The target is a bacterial HicB family antitoxin from a type II toxin-antitoxin system, possibly a single domain of it. The site combines a helical face with a neighboring strand and loops, and the binder is a nanobody.

Target sequence: MKSYLYPVVVECMEEGGYYAECPILQGCHVEGDTYAEVVENIEDAIRVIVESYKELGKRLPDIPMLEGNIVVSANIPVPVGG

Starting nanobody: EVQLVESGGGVVQPGGSLRLSCAASGSIGGDLLMAWYRQAPGKQRELVALILSDGHRDSADSVKGRFTISRVNAKDTVYLQMNSLRPEDTALYYCYMLYMTSSGIGSYWGQGTLVTVSS

In silico complex, binder last:
């Protein structure tokens, strides 16, 4: 399996909901109601933007290609309260 | 539901100019990317130019310097200014939008507007 690992910043908003962006791609930001949704949305946005730039023949930031098992680490916001 | 309506296509002589418009309607709150594609008879559809939500734009090398994508206030209309037109620019031109819905990312296509460049 060949994958490219893009940096993503996820924010849990005070008013509820989630925001995510890929800081190395301009305009690449999404929202979602749950953590899982926003991760899926940012993945979809990255894919379309990257594929569009490749079609135009434009240079993208150097992203290492990963093969085999891929380890992903993240800090997940977990609401705990009343 | 989002609808994209293109206009501005027509017949023009080589060296001429046309301006395509794409009006988006419906619940438009979070477009990520708008673009123009074209498809000539017997060819695969190709990306011509794109504009991102932050205003960054780019275009294919085959049209660079001749075509310019732009967006006006409210971000509900996108234009493609086509100058120095050539016969090889003859194609059906489609507006495309990638946008955020409440349920995820959506892709929308217009019906197309025909551009014919011939003497």
């Amino acid at each position: 399996m060949k994958s490219y690992l893009y940096p993503v910043v996820v924010e849990c908003m005070e008013e509820g909901g989630y925001y995510a962006e890929c800081p190395i791609l301009q305009g690449c930001h999404v929202e979602g109601d749950t953590y899982a949704e926003v991760v899926e949305n940012i993945e979809d946005a990255i894919r379309v933007i990257v594929e569009s730039y490749k079609e135009l023949g434009k240079r993208l930031p150097d992203i290492p290609m990963l093969e085999g098992n891929i380890v992903v680490s993240a800090n997940i916001p977990v609401p705990v309260g009343g | 539901e989002v609808q994209l309506v293109e206009s501005g296509g027509g017949v023009v002589q080589p060296g001429g100019s046309l301006r395509l418009s794409c009006a988006a309607s419906g619940s438009i709150g979070g477009d990520l990317l708008m673009a123009w594609y074209r498809q000539a008879p017997g060819k695969q559809r190709e990306l011509v130019a794109l504009i991102l939500s932050d205003g960054h734009r780019d275009s294919a090398d085959s049209v660079k310097g001749r075509f310019t994508i732009s967006r006006v206030n409210a971000k509900d209309t996108v234009y493609l200014q086509m100058n120095s037109l050539r016969p090889e620019d003859t194609a059906l031109y489609y507006c495309y939008m990638l946008y955020m819905t409440s349920s995820g990312i959506g892709s929308y296509w217009g019906q197309g507007t025909l551009v014919t460049v011939s003497s």

On the target, the helical face runs from Asn41 to Leu56, the strand covers His29 to Glu31, and the loops supply Gln26, Gly27 and Lys58. Numbering is sequential along each chain rather than by an antibody scheme. All structures and binding changes here are computed by a predictive model, not measured. Each variant edits the parent, meaning the best nanobody so far.

## Asp54 in CDR2

If only variants predicted to improve binding are worth making, does D54G qualify?

It qualifies; predicted binding goes up. Like the aspartate before it, Gly54 only grazes the target's Gln26 and Gly27. The difference appears at binder His56, which trades side-chain contacts with Gln26 for a backbone hydrogen bond to it and now rests against target Tyr53. Glycine's flexibility may let the loop settle better. D54G is carried forward.

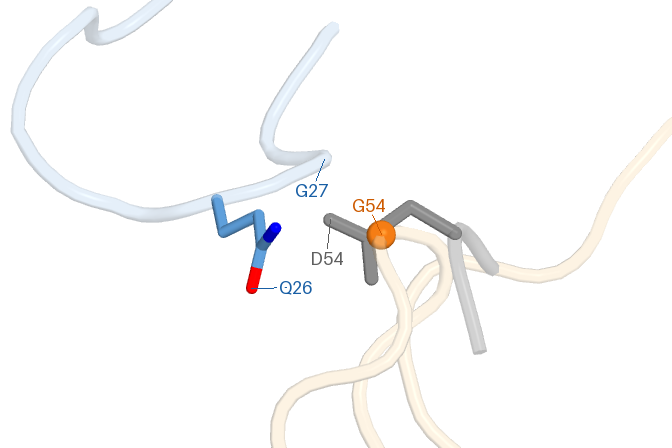
D54G beside Gln26 and Gly27, with the old side chain gray, the new one orange and target residues blue. Dashes in these pictures mark polar contacts in a single prediction; some don't hold up in repeat predictions, and the text doesn't count them.

## Leu50 in CDR2

Does predicted binding survive L50M intact?

Yes, it is about the same. Methionine lies against the target's Ser52, Tyr53 and Leu56, just as leucine does. Either nonpolar side chain seems able to cover this patch of helix. With no gain, the parent keeps Leu50.

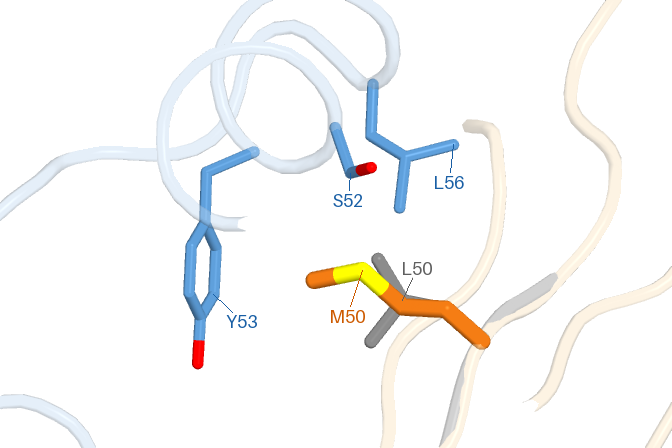
L50M with target Ser52, Tyr53 and Leu56.

## Threonine at position 50

Is L50T expected to enhance or reduce affinity?

It is expected to reduce it greatly. Leucine covers the target's Ser52, Tyr53 and Leu56, whereas the threonine variant cannot be placed reliably on the target. Threonine is shorter and carries a hydroxyl, probably a poor match for this largely nonpolar surface.

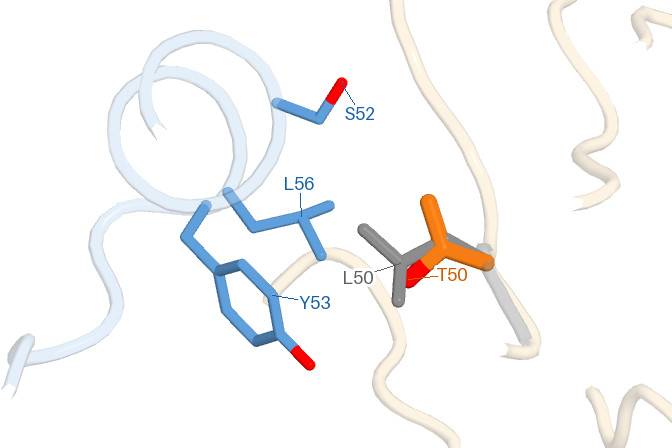
L50T laid onto the parent's pose, with target Ser52, Tyr53 and Leu56.

## Met100 in CDR3

True or false: relative to the parent, M100L would favor binding.

False; the prediction is weaker binding. Methionine touches the target's Val30, Glu31 and Asn41, while leucine keeps only Val30. Binder His56 also loses its backbone hydrogen bond to Gln26. The longer, unbranched methionine appears better at spanning strand and helix, and it stays.

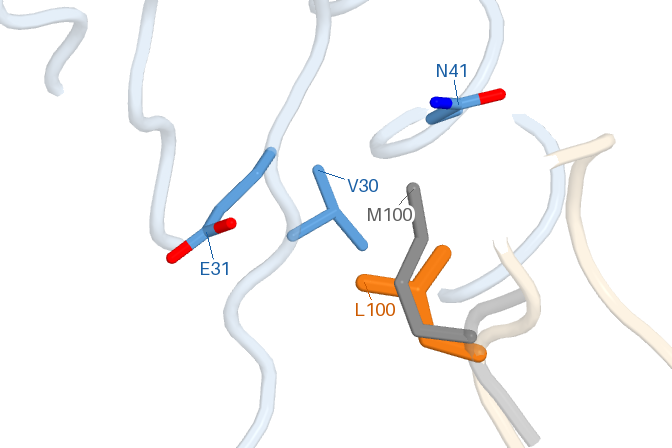
M100L with target Val30, Glu31 and Asn41.

## Gly54 in CDR2

Is it true that G54N would impair recognition of the target?

True, predicted recognition suffers. Asparagine makes a hydrogen bond to the target's Gln26 that glycine lacks, but binder His56 loses its backbone bond to that residue and leans against it instead. Both aspartate and asparagine trail glycine, suggesting that the loop's shape matters more than an added polar contact.

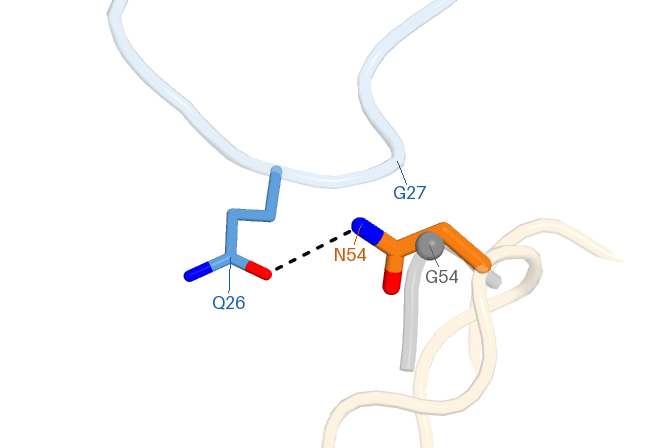
G54N with target Gln26 and Gly27.

## Leu32 in CDR1

Does L32D earn a place among variants predicted to improve binding?

It does not; predicted binding drops sharply, and no dependable complex emerges. Leucine only brushes the target's Gly27, His29, Val30 and Ala45, so lost contacts hardly explain the size of the drop. A charge may be costly in this sheltered-looking spot, or leucine may support the loop.

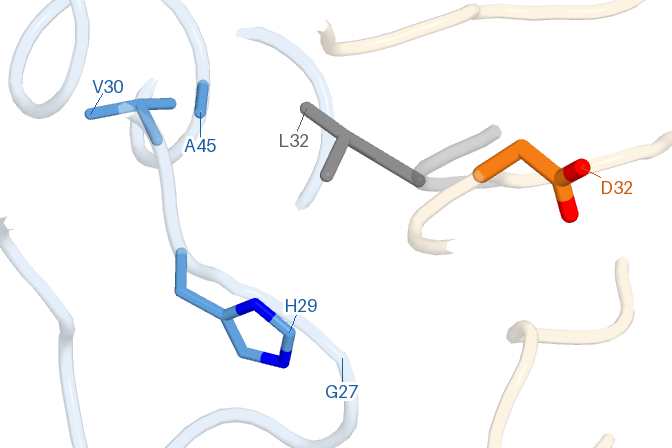
L32D with target Gly27, His29, Val30 and Ala45.

## Leu52 in CDR2

Does binding come through L52K intact?

No, it is predicted to weaken severely. Leucine nestles against the target's Gln26, Ile49 and Tyr53, while the lysine variant has no convincing bound arrangement. Lysine probably fits this mostly nonpolar niche badly, bringing a charge with no acidic partner among those residues.

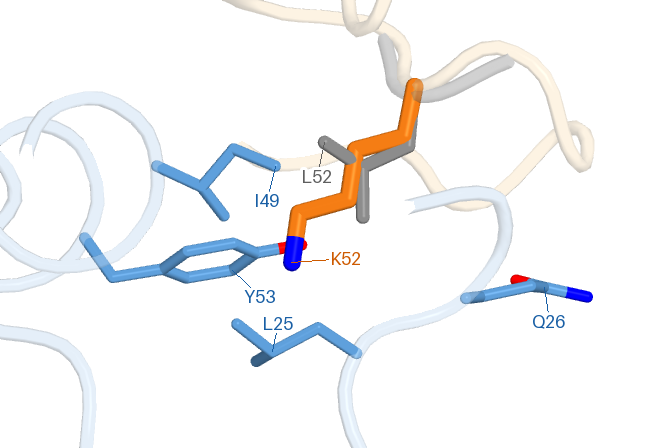
L52K laid onto the parent's pose, with target Leu25, Gln26, Ile49 and Tyr53.

## Phenylalanine at position 52

Should L52F raise or lower affinity?

It is expected to lower it steeply. Leucine's fit against the target's Gln26, Ile49 and Tyr53 gives way to an uncertain placement of the whole binder. Phenylalanine is also hydrophobic, so size and shape seem to matter too. The parent keeps Leu52.

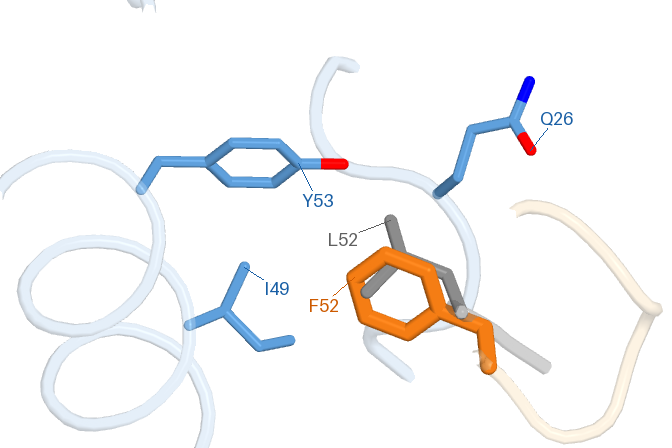
L52F with target Gln26, Ile49 and Tyr53.

## His56 in CDR2

True or false: H56Y would favor binding to the target.

False; it is predicted to disfavor binding strongly. Histidine sits against target Tyr53 and hydrogen-bonds to it, while its backbone bonds to Gln26. With tyrosine, the model finds no trustworthy pose. The larger ring probably cannot reproduce histidine's hydrogen-bonding geometry.

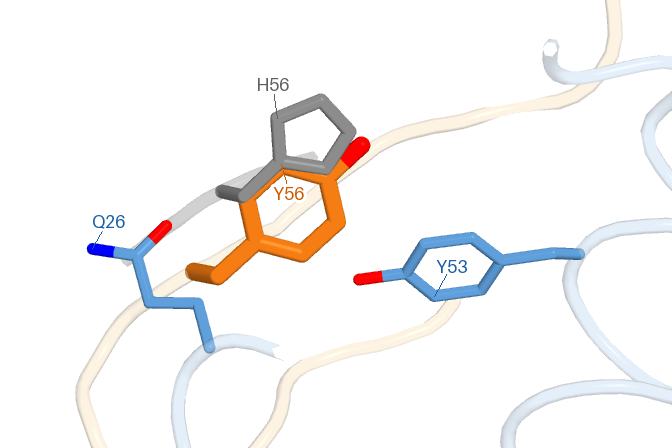
H56Y with target Gln26 and Tyr53.

## Valine at position 50

Would L50V impair recognition?

Yes, predicted recognition is impaired. Valine still reaches the target's Tyr53 and Leu56 but loses leucine's contact with Ser52. Taken together, the variants at this position suggest that reach and nonpolar character both count: methionine matches leucine, the shorter valine falls behind, and the short, polar threonine falls much further.

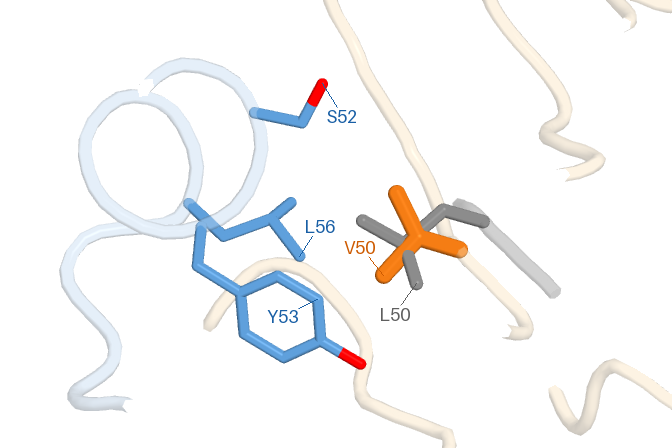
L50V with target Ser52, Tyr53 and Leu56.

## Gly30 in CDR1

If a predicted gain in binding is the requirement, does G30Y qualify?

It qualifies by a wide margin. Glycine makes no lasting contact with the target, whereas tyrosine lies against target His29 and hydrogen-bonds to both its side chain and its backbone. Binder Tyr96 also gains contact with target Val48. A polar aromatic side chain seems to give CDR1 an anchor on the strand. G30Y joins D54G in the parent.

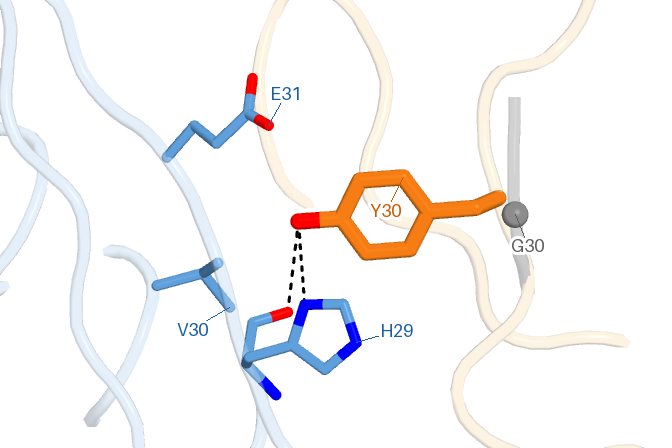
G30Y with target His29, Val30 and Glu31.

## Asp58 in CDR2

Does predicted binding hold up under D58E?

Yes, it is essentially unchanged. Aspartate touches the target's Lys58 and forms a salt bridge with it. The longer glutamate loses the bridge but still touches Lys58 and also reaches target Tyr53. The loss and gain may cancel, and the parent keeps Asp58.

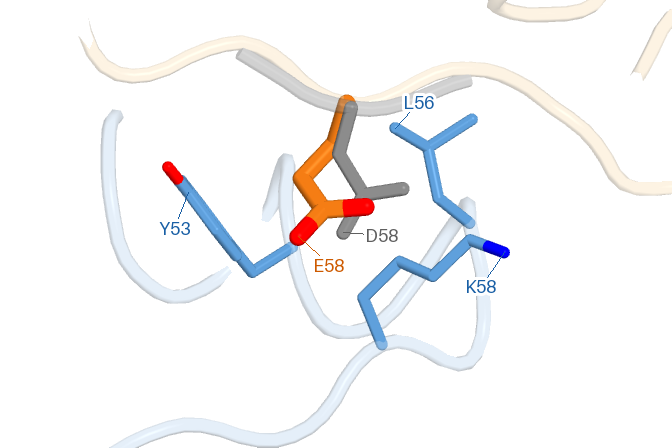
D58E with target Tyr53, Leu56 and Lys58.

## Ile105 in CDR3

Is I105W expected to be affinity-enhancing or affinity-reducing?

Reducing, and heavily so in the prediction. Isoleucine rests on the target's Asn41 and Asp44, but the tryptophan variant yields no reliable complex. Its double ring is probably too bulky for the space beside the helix.

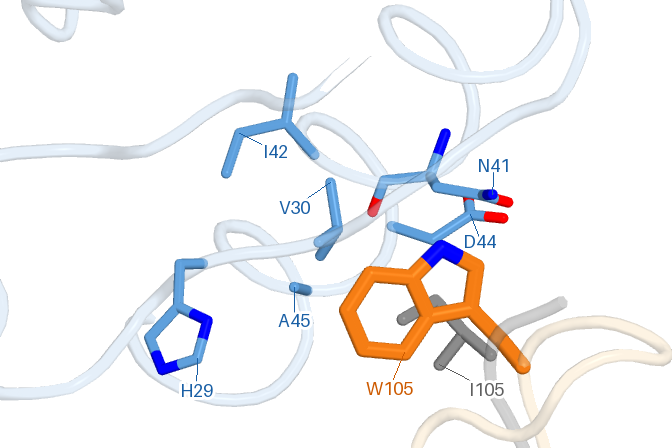
I105W laid onto the parent's pose, with target His29, Val30, Asn41, Ile42, Asp44 and Ala45.

## Valine at position 105

True or false: I105V would favor binding over the parent.

False; predicted binding is about level. Valine keeps isoleucine's contacts with the target's Asn41 and Asp44 and adds Ala45. A compact branched side chain appears sufficient here, but with no advantage to the edit, Ile105 stays.

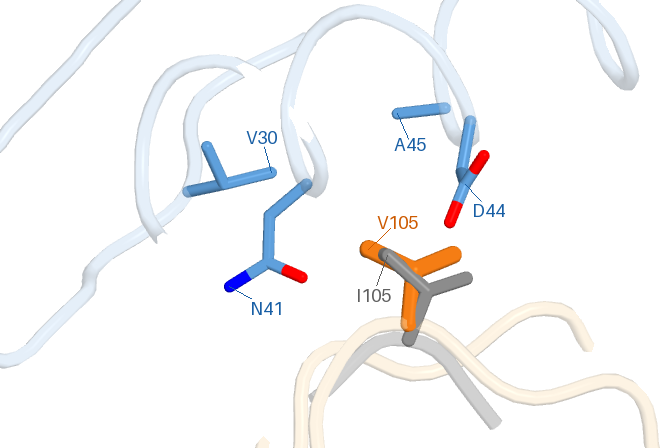
I105V with target Val30, Asn41, Asp44 and Ala45.

## Tyrosine at position 32

Is it true that L32Y would impair recognition?

True, and the predicted damage is large. Leucine's light touch on the target's Gly27, His29, Val30 and Ala45 is replaced by no credible pose at all. The contacts alone do not explain why both aspartate and tyrosine fare so poorly. The space or the loop may need a medium-sized nonpolar residue.

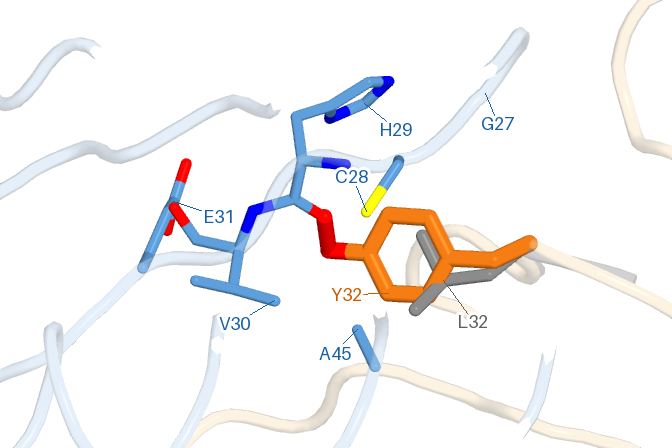
L32Y with target Gly27, Cys28, His29, Val30, Glu31 and Ala45.

## Tyr30 in CDR1

Would Y30P make a shortlist of variants predicted to bind better?

It would not; predicted binding falls a long way. Tyrosine's ring contact and hydrogen bonds with target His29 disappear, and proline makes no steady contact in their place. Binder Ser53 also loses its hydrogen bond to the backbone of target Gly27. Like glycine, proline leaves His29 unengaged, which supports the idea of tyrosine as an anchor.

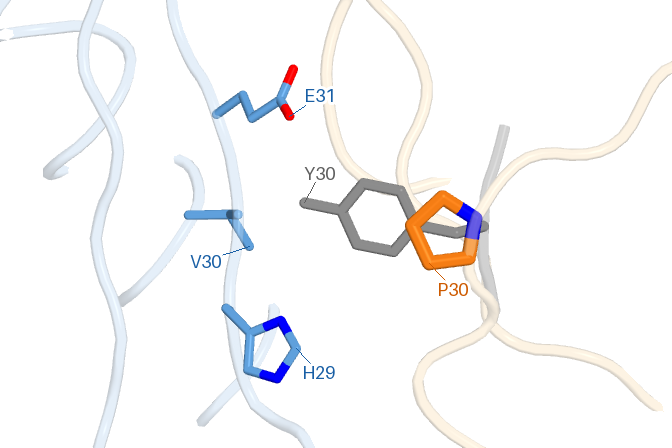
Y30P with target His29, Val30 and Glu31.

## What the predictions favor

The best design is D54G+G30Y. It is predicted to bind far better than the starting nanobody, though its modelled interface is only moderately certain.

Final nanobody: EVQLVESGGGVVQPGGSLRLSCAASGSIGYDLLMAWYRQAPGKQRELVALILSGGHRDSADSVKGRFTISRVNAKDTVYLQMNSLRPEDTALYYCYMLYMTSSGIGSYWGQGTLVTVSS

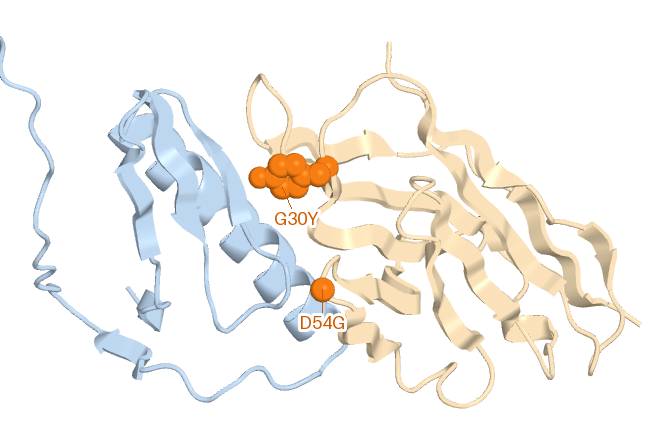
The final complex, target pale blue and binder pale orange, with the edited positions as orange spheres.

Against the target's helix, the predictions favor well-fitted nonpolar side chains: leucine or methionine at binder position 50, leucine at 52, and isoleucine or valine at 105. Binder Leu33, Leu47, Tyr96 and Leu98 add contacts there but are untested.

Along the strand and adjoining loop, they favor binder Tyr30 on target His29, Met100 reaching Val30 and Asn41, and His56 linking Gln26 with Tyr53. Glycine suits binder position 54, and Leu32 is worth keeping despite its slight contacts. Either acidic residue serves at 58, opposite the target's Lys58.

The predictions warn against short side chains at binder position 50, leucine at 100, charges at 32 or 52, proline at 30, and large aromatic replacements at 32, 52, 56 or 105.